Engineer: This site on a CENP-V/GFA domain-containing protein from Gammaproteobacteria mixes acidic and amide side chains with hydrophobic ones, mostly on strands. How does a nanobody satisfy both kinds of chemistry?

The target is: MQTTTGTSPGGNCLCGSCLCGAVTVEIQLPQPASAYAPRRCDCDFCTSRNLQYLSDAKGQLQIHSSRPLQRLRQGSAQAEFLACSQCQTIVAVCYREAEICVGAVNASLLKPGSPFAEAVTVQPRLLAADTKTERWKQLWTPLVVEEGE

The starting nanobody is: QVQLVESGGGLVQAGGSLRLSCAASRRVSDLGAMAWFRQAPGKEREFVAKIRAFRGRTTYGDSVKGRFTISRDNAEYLVYLQMDSLKPEDTAVYYCAARSRSNTSYSNDGMNYWGQGTQVTVSS

The predicted pose of the binder on its target:
């Protein structure tokens, strides 16, 4: 009999919520917050919302909402922005393909115990569509969304 | 495309213990969650326990809380259900289940893959 429970990886679990609290996010990271530089897209949609993205392919990301989330698309429309249907806060961007669900969380919603590394600006719109989806599958965090009806 | 095979069922006296195992073709972390359900003759399927990929968090049905423990092995291909202080009411076919990571259901019943089941009989 296996008596050891699969212990939660001891690492860093960061929590946050949308502005109104109806949507919660949790991300388990294999490294401390200081090892991560959130990524900031310089497009108008992301800059107007101060969106910063954080992910680790070896981590785990959980989003919980008692109500359906709002889903928005931008650019090539291959990924979805997940938003609270009440306060419109963008909590994450996600990509789903068959059995795959990966995402990058809005780091501005997280409360790390120590500061993240300085954010870096990225321009994903300059990449070809196939290149973007393969990069997301490699860089983004395995994601579970639990949402109500 | 996900195979789940239960084992460890059998006959046990009331007050006894039994451990069920579920061998999965995918890791819990790749599936998002795995769970146990049970169904007694003439009754609806009942949620028993769930273990999530996220931090190994567990959820239990009210009727088994405090008596049953769900766990996984380090490789995450095996999920166990340790059943202690068994009662005749626990007699049922026990099913291993797993979700798809693309499934967004809030409900504990939001499972996409199911095993064939293993019989547990608790004698009074």
């Amino acid at each position: 009999m296996q008596t050891t429970t699969g212990t939660s990886p001891g690492g860093n679990c960061l929590c946050g919520s949308c502005l109104c609290g109806a949507v919660t996010v949790e991300i388990q990271l294999p490294q401390p917050a200081s090892a991560y530089a959130p990524r900031r897209c310089d497009c108008d949609f992301c800059t107007s919302r101060n969106l910063q993205y954080l992910s680790d392919a070896k981590g785990q990301l959980q989003i919980h909402s008692s109500r359906p989330l709002q889903r928005l698309r931008q650019g090539s429309a291959q990924a979805e922005f997940l938003a609270c249907s009440q306060c419109q806060t963008i909590v994450a961007v996600c990509y789903r393909e068959a059995e795959i669900c990966v995402g990058a969380v809005n780091a501005s919603l997280l409360k790390p115990g120590s500061p993240f590394a300085e954010a870096v600006t990225v321009q994903p719109r300059l990449l070809a569509a196939d290149t973007k989806t393969e990069r997301w599958k490699q860089l983004w965090t395995p994601l579970v969304v639990e949402e109500g009806e | 495309q996900v195979q789940l095979v239960e084992s460890g069922g059998g006959l046990v006296q009331a007050g006894g213990s039994l451990r069920l195992s579920c061998a999965a073709s995918r890791r819990v972390s790749d599936l998002g969650a795995m769970a146990w359900f049970r169904q007694a003759p003439g009754k609806e399927r009942e949620f028993v326990a769930k273990i999530r990929a996220f931090r190994g968090r567990t959820t239990y049905g009210d009727s088994v809380k405090g008596r049953f423990t769900i766990s996984r092995d380090n490789a995450e291909y095996l999920v166990y259900l340790q059943m202690d202080s068994l009662k005749p009411e626990d007699t049922a076919v026990y099913y291993c289940a797993a979700r798809s990571r693309s499934n967004t259901s809030y409900s504990n019943d939001g499972m996409n893959y199911w095993g064939q089941g293993t019989q547990v009989t608790v004698s009074s």

Analyst: It begins with arginines against glutamates, CDR2 across target E26, Q60 and Q62, and CDR3 along target P142 to E147. Numbering is sequential, not an antibody scheme. All structures and outcomes here are model predictions and may not reflect real binding.

Engineer: What does the first trial, R55H in CDR2, do?

Analyst: It is predicted to be very harmful. Binder R55 rests on target C13, and its backbone hydrogen-bonds to target Q60. With histidine the model finds no reliable pose, perhaps because the ring lacks arginine's reach.

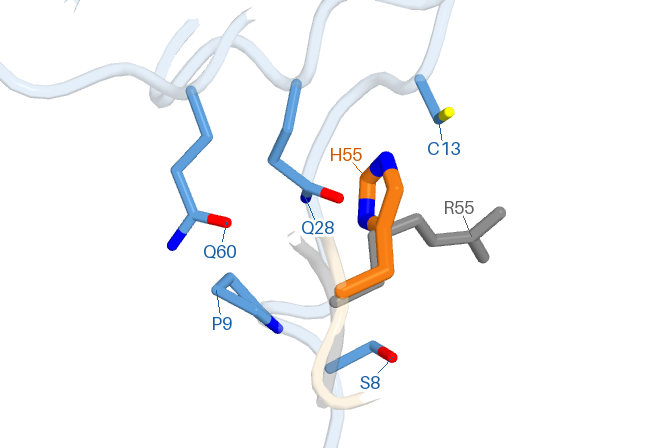
R55H on the earlier pose, with the old side chain gray, the new one orange, and target P9, C13, Q28 and Q60 blue. Throughout, dashed lines are the polar contacts of just the one model drawn; the description keeps to bonds found in a majority of the models.

Engineer: And A53R in CDR2 with S102T in CDR3?

Analyst: The pair is far less likely to bind, by the model. Binder A53 grazes target Q60, and S102 hydrogen-bonds to the backbone of target A98. Both swaps add bulk, and either could explain why no dependable pose emerges.

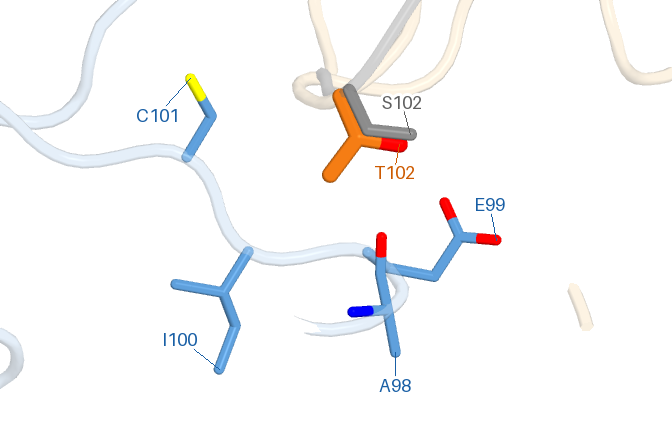
S102T on the earlier pose, near target A98, E99 and C101.

Engineer: What about S102A?

Analyst: That is predicted to be helpful, and becomes the running best. Alanine gives up the hydrogen bond and packs against target E99. Binder R99 and R101 gain contact with target V144, and K50 pairs with target E149, though R99 loses target E146 and T104 loosens from target E147. The loop may settle better without the hydroxyl.

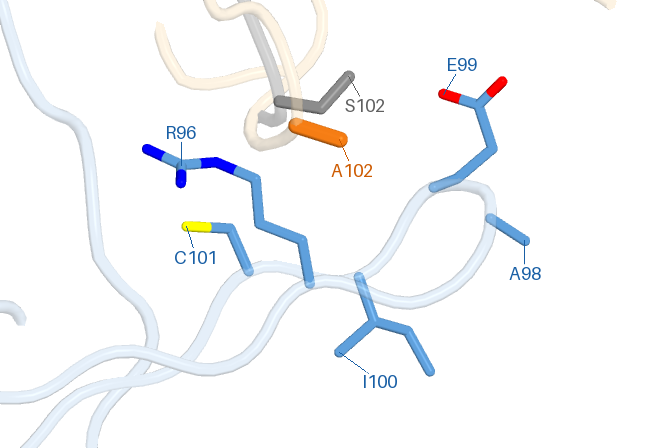
S102A near target R96, A98 and E99.

Engineer: With A102 in place, how does K50N in CDR2 fare?

Analyst: Binding becomes much less likely, by the model, with no trustworthy pose. Binder K50 forms salt bridges with target E146 and E149, which a short, neutral asparagine cannot replace.

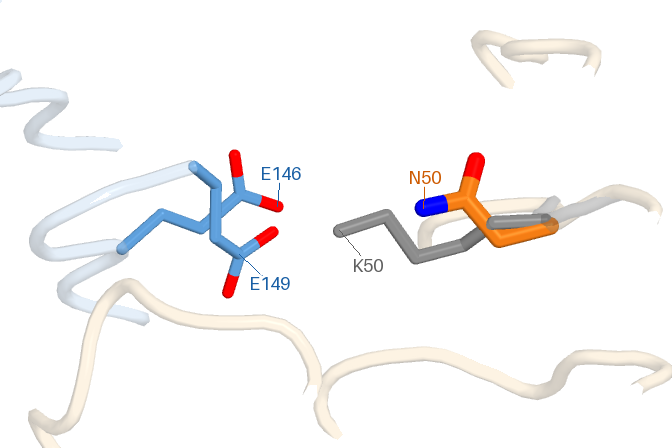
K50N on the earlier pose, near target E146 and E149.

Engineer: What does R55E do?

Analyst: The swap is predicted to be strongly harmful. Binder R55 lies against target C13, whereas glutamate leaves the placement uncertain. It is shorter, and its charge may suit this acidic site poorly.

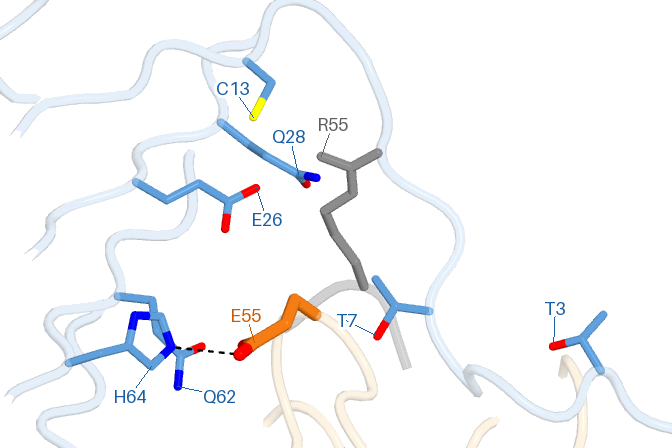
R55E near target C13, E26 and Q28.

Engineer: How about G32A in CDR1 with Y106G in CDR3?

Analyst: Together they make binding more likely, by the model, and both carry forward. Binder A32 packs on target V144, which glycine only brushes. G106 gives up tyrosine's packing on target P68, E147 and G148 but makes a backbone-to-backbone hydrogen bond with E147. Binder R26 pairs with target E99, R99 regains target E146, and F54 trades target C13 for L61, while K50 loses both salt bridges. Neither swap can be credited separately.

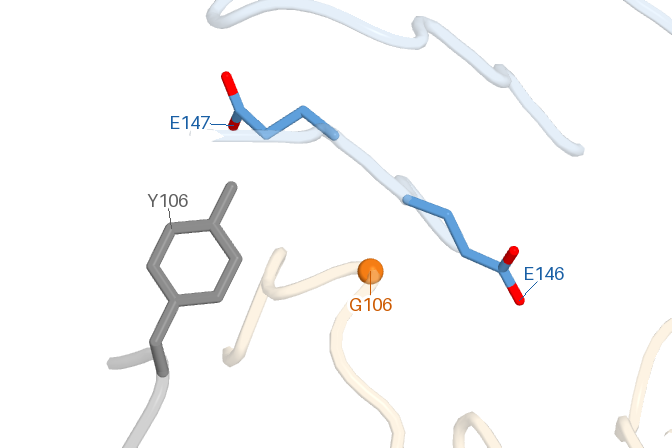
Y106G near target E146 and E147, with the old binder laid onto the new pose.

Engineer: And R55S with N103S in CDR3?

Analyst: This variant is much less likely to bind, by the model, and has no convincing pose. Binder R55 contacts target C13, while N103 only skims target V145. The earlier trials make losing arginine the likelier cause, though this one cannot prove it.

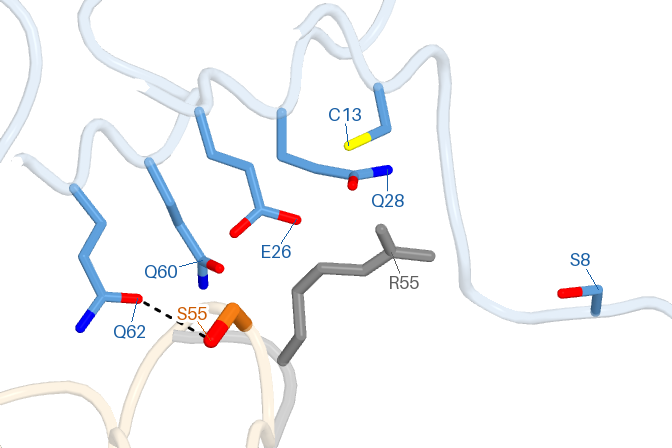
R55S near target C13, Q28 and Q60.

Engineer: What happens with R52L in CDR2?

Analyst: It is predicted to be harmful. Binder R52's salt bridge with target E146 becomes simple packing, and binder R101 loses target V144. A greasy side chain is probably a poor neighbour for a carboxylate.

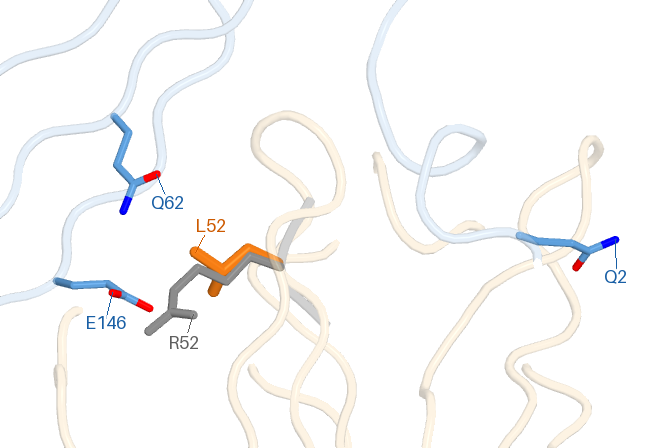
R52L near target Q62 and E146.

Engineer: And R52S?

Analyst: Serine is predicted to be helpful, giving a new running best. It hardly reaches target Q62, but binder K50 takes over the bridge to target E146. Binder R101 leaves target V144 and hydrogen-bonds to the backbone of target L143, and T104 bonds to target R71. A small residue may leave K50 room that arginine and leucine do not.

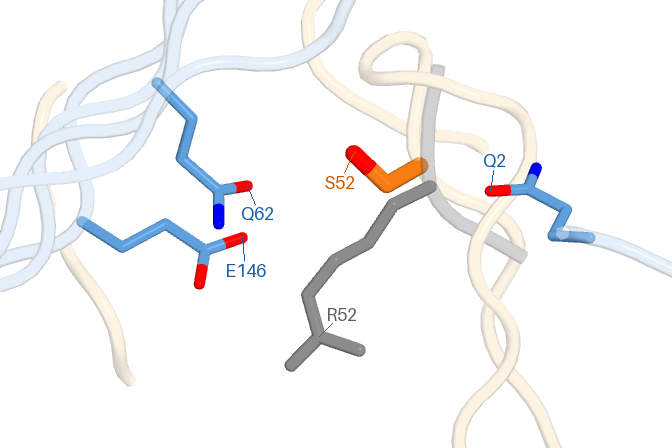
R52S near target Q62 and E146.

Engineer: What comes of D109Y in CDR3?

Analyst: The swap is predicted to be severely harmful, leaving no reliable pose. Binder D109 has no lasting contact with the target, so contacts don't explain this. It might help shape the loop.

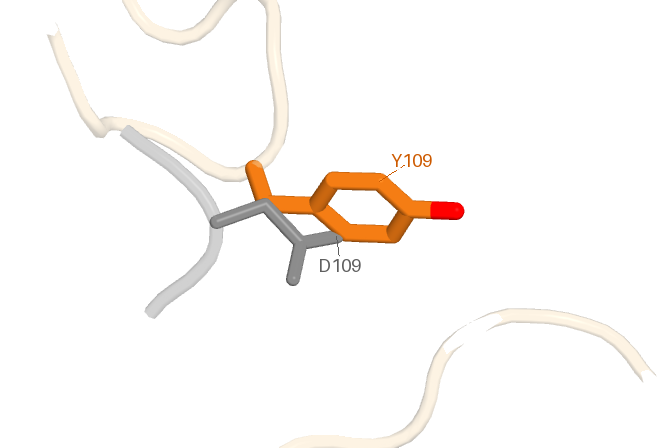
D109Y, with no target residue close enough to draw.

Engineer: Then D30G in CDR1 with G110A in CDR3?

Analyst: The design is more likely to bind, by the model, and keeps both. Binder position 30 only grazes target E99 before and after, and 110 makes no stable contact. Less charge repulsion or a stiffer CDR3 could contribute, but contacts reveal no cause.

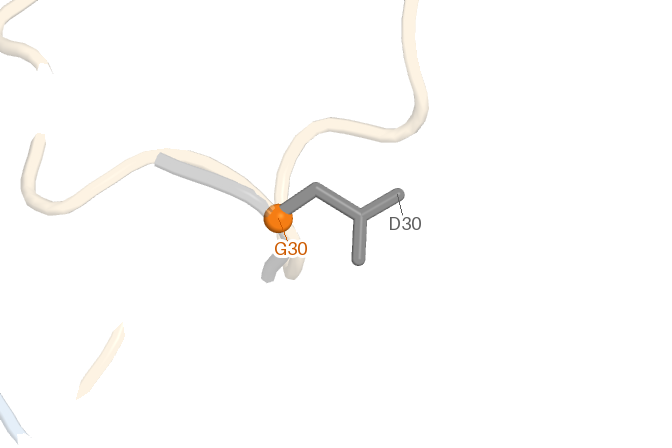
D30G, with no target residue near enough to show.

Engineer: What if S52R now restores the arginine?

Analyst: That is predicted to be very harmful. Binder R52 recovers the bridge to target E146 as K50 loses it. Hydrogen bonds from binder R55 to target Q28 and from binder R99 to the target V145 backbone also go, despite new packing on target V144, E99 and R96. The two positive residues seem to compete for one glutamate.

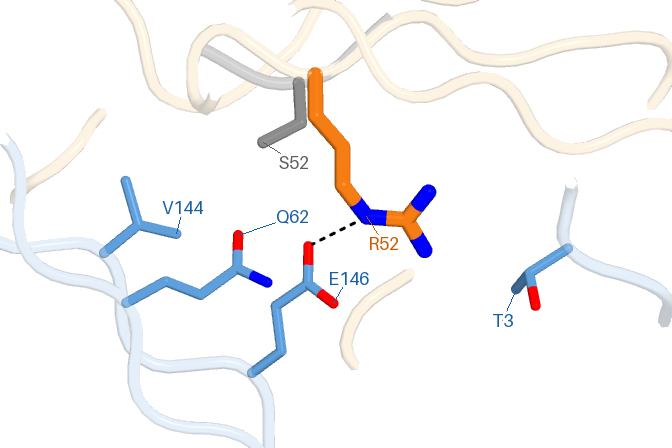
S52R near target Q62, V144 and E146.

Engineer: How do R57F and T59P in CDR2 fare?

Analyst: They make binding far less likely, by the model, and no clear pose remains. Phenylalanine cannot form binder R57's salt bridge with target E26. T59 has no consistent target contact, but proline could distort the backbone, so either swap may be responsible.

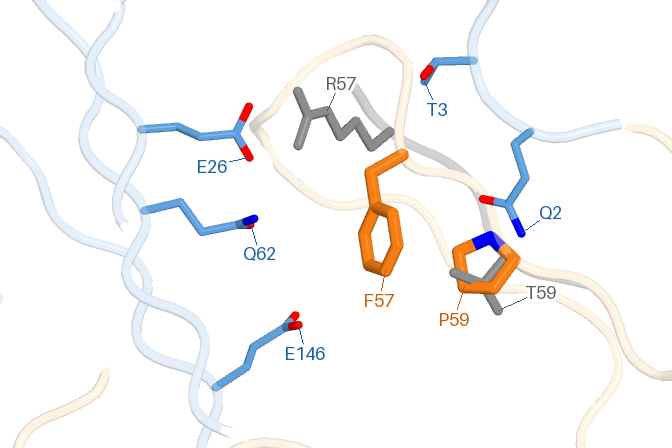
R57F and T59P on the earlier pose, near target E26, Q62 and E146.

Engineer: And F54Y with R57Y, both in CDR2?

Analyst: The pair is predicted to be highly harmful, with an uncertain pose. Binder F54 nestles against target E26, Q60, L61 and Q62, where an added hydroxyl might not fit. R57Y also removes the charge that pairs with E26, so the effects cannot be separated.

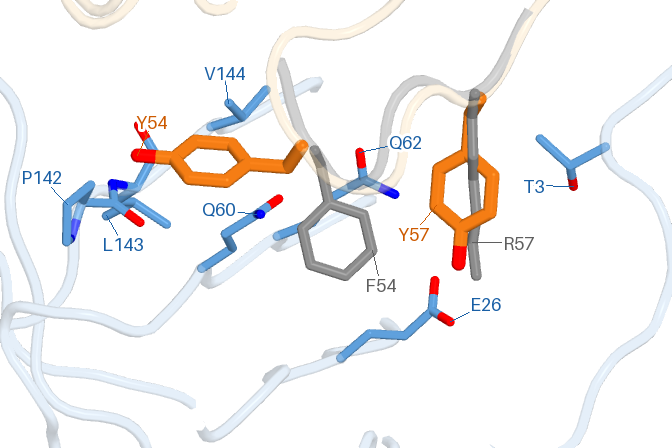
F54Y and R57Y on the earlier pose, near target E26, Q60 and Q62.

Engineer: What does A102T do?

Analyst: Threonine makes binding much less likely, by the model. It keeps binder A102's backbone hydrogen bond to target R96 and adds packing there, but the pose shifts. Since alanine also outdoes serine, this spot seems to prefer a small side chain without a hydroxyl.

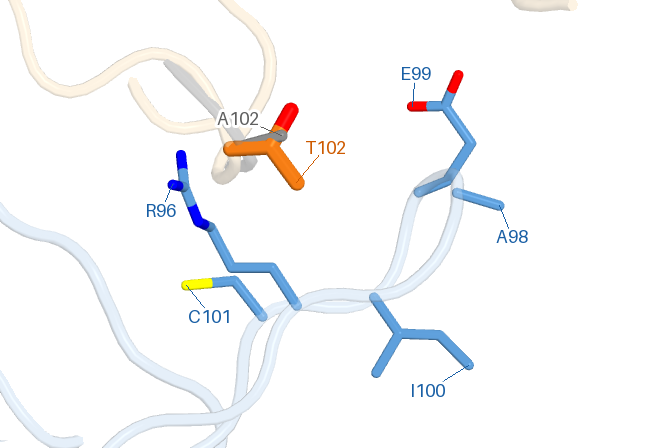
A102T near target R96, A98 and E99.

Engineer: What about R101K in CDR3?

Analyst: It is predicted to be strongly harmful. Binder R101 hydrogen-bonds to the backbone of target L143, and lysine yields no dependable pose. Charge is preserved, so arginine's reach and flat array of donors probably matter.

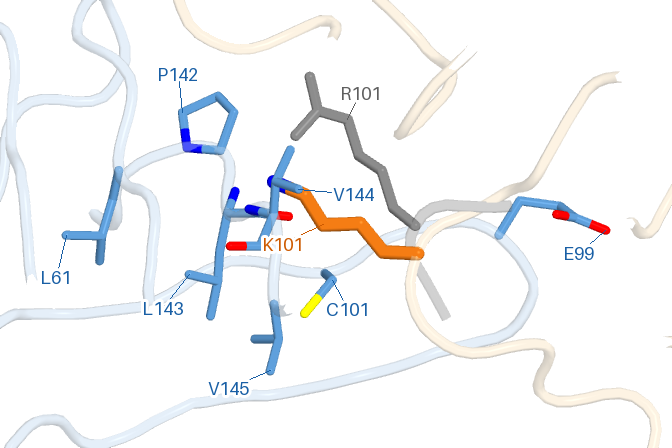
R101K on the earlier pose, near target P142, L143 and V144.

Engineer: And A53S with N103D?

Analyst: That combination is less likely to bind, by the model. Binder position 53 still brushes target Q60 and V144, and 103 still skims target V145. The unchanged contacts offer no explanation, though added polarity beside valines may be unfavorable.

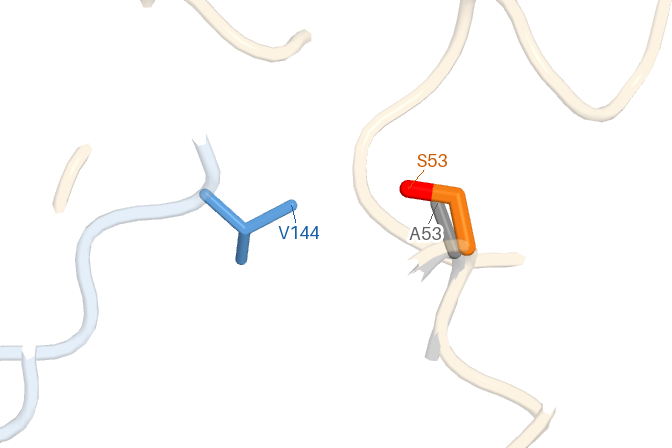
A53S near target V144.

Engineer: Which design comes out best overall?

Analyst: The one carrying D30G, G32A, R52S, S102A, Y106G and G110A. It is far more likely to bind than the start, by the model, and its predicted interface is confident.

Its sequence is: QVQLVESGGGLVQAGGSLRLSCAASRRVSGLAAMAWFRQAPGKEREFVAKISAFRGRTTYGDSVKGRFTISRDNAEYLVYLQMDSLKPEDTAVYYCAARSRANTSGSNDAMNYWGQGTQVTVSS

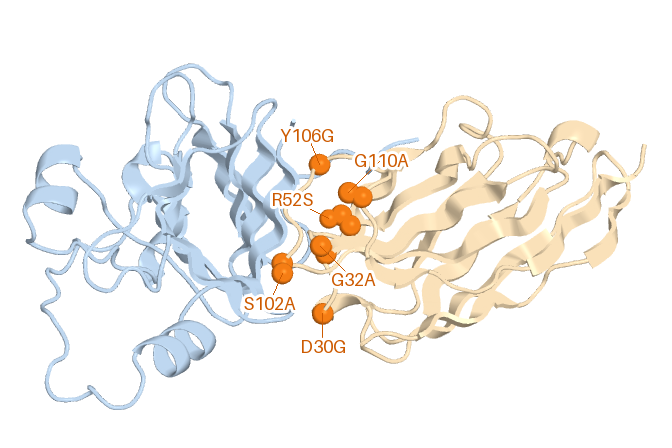
The final complex, with the target pale blue, the binder pale orange, and side chains that differ from the start as orange spheres.

Engineer: So what does this target want from a binder?

Analyst: The predictions favor well-placed positive charges: binder K50 and R99 at target E146, and R57 at target E26. They favor arginine at binder 55, against target P9, C13 and Q28, and at 101, for the target L143 backbone. Binder F54 supplies aromatic packing across target Q60 to Q62, and A32 covers target V144. Binder T104 and G106 pair with the backbone of target E147, while S100 and Y113 hydrogen-bond to target E99.

They also favor small residues, serine at binder 52 and alanine at 102. The changes they weigh against are bulk at those positions, a second positive residue competing with K50, replacing K50, R55 or R101, and tyrosine in place of D109, even though that position sits away from the target.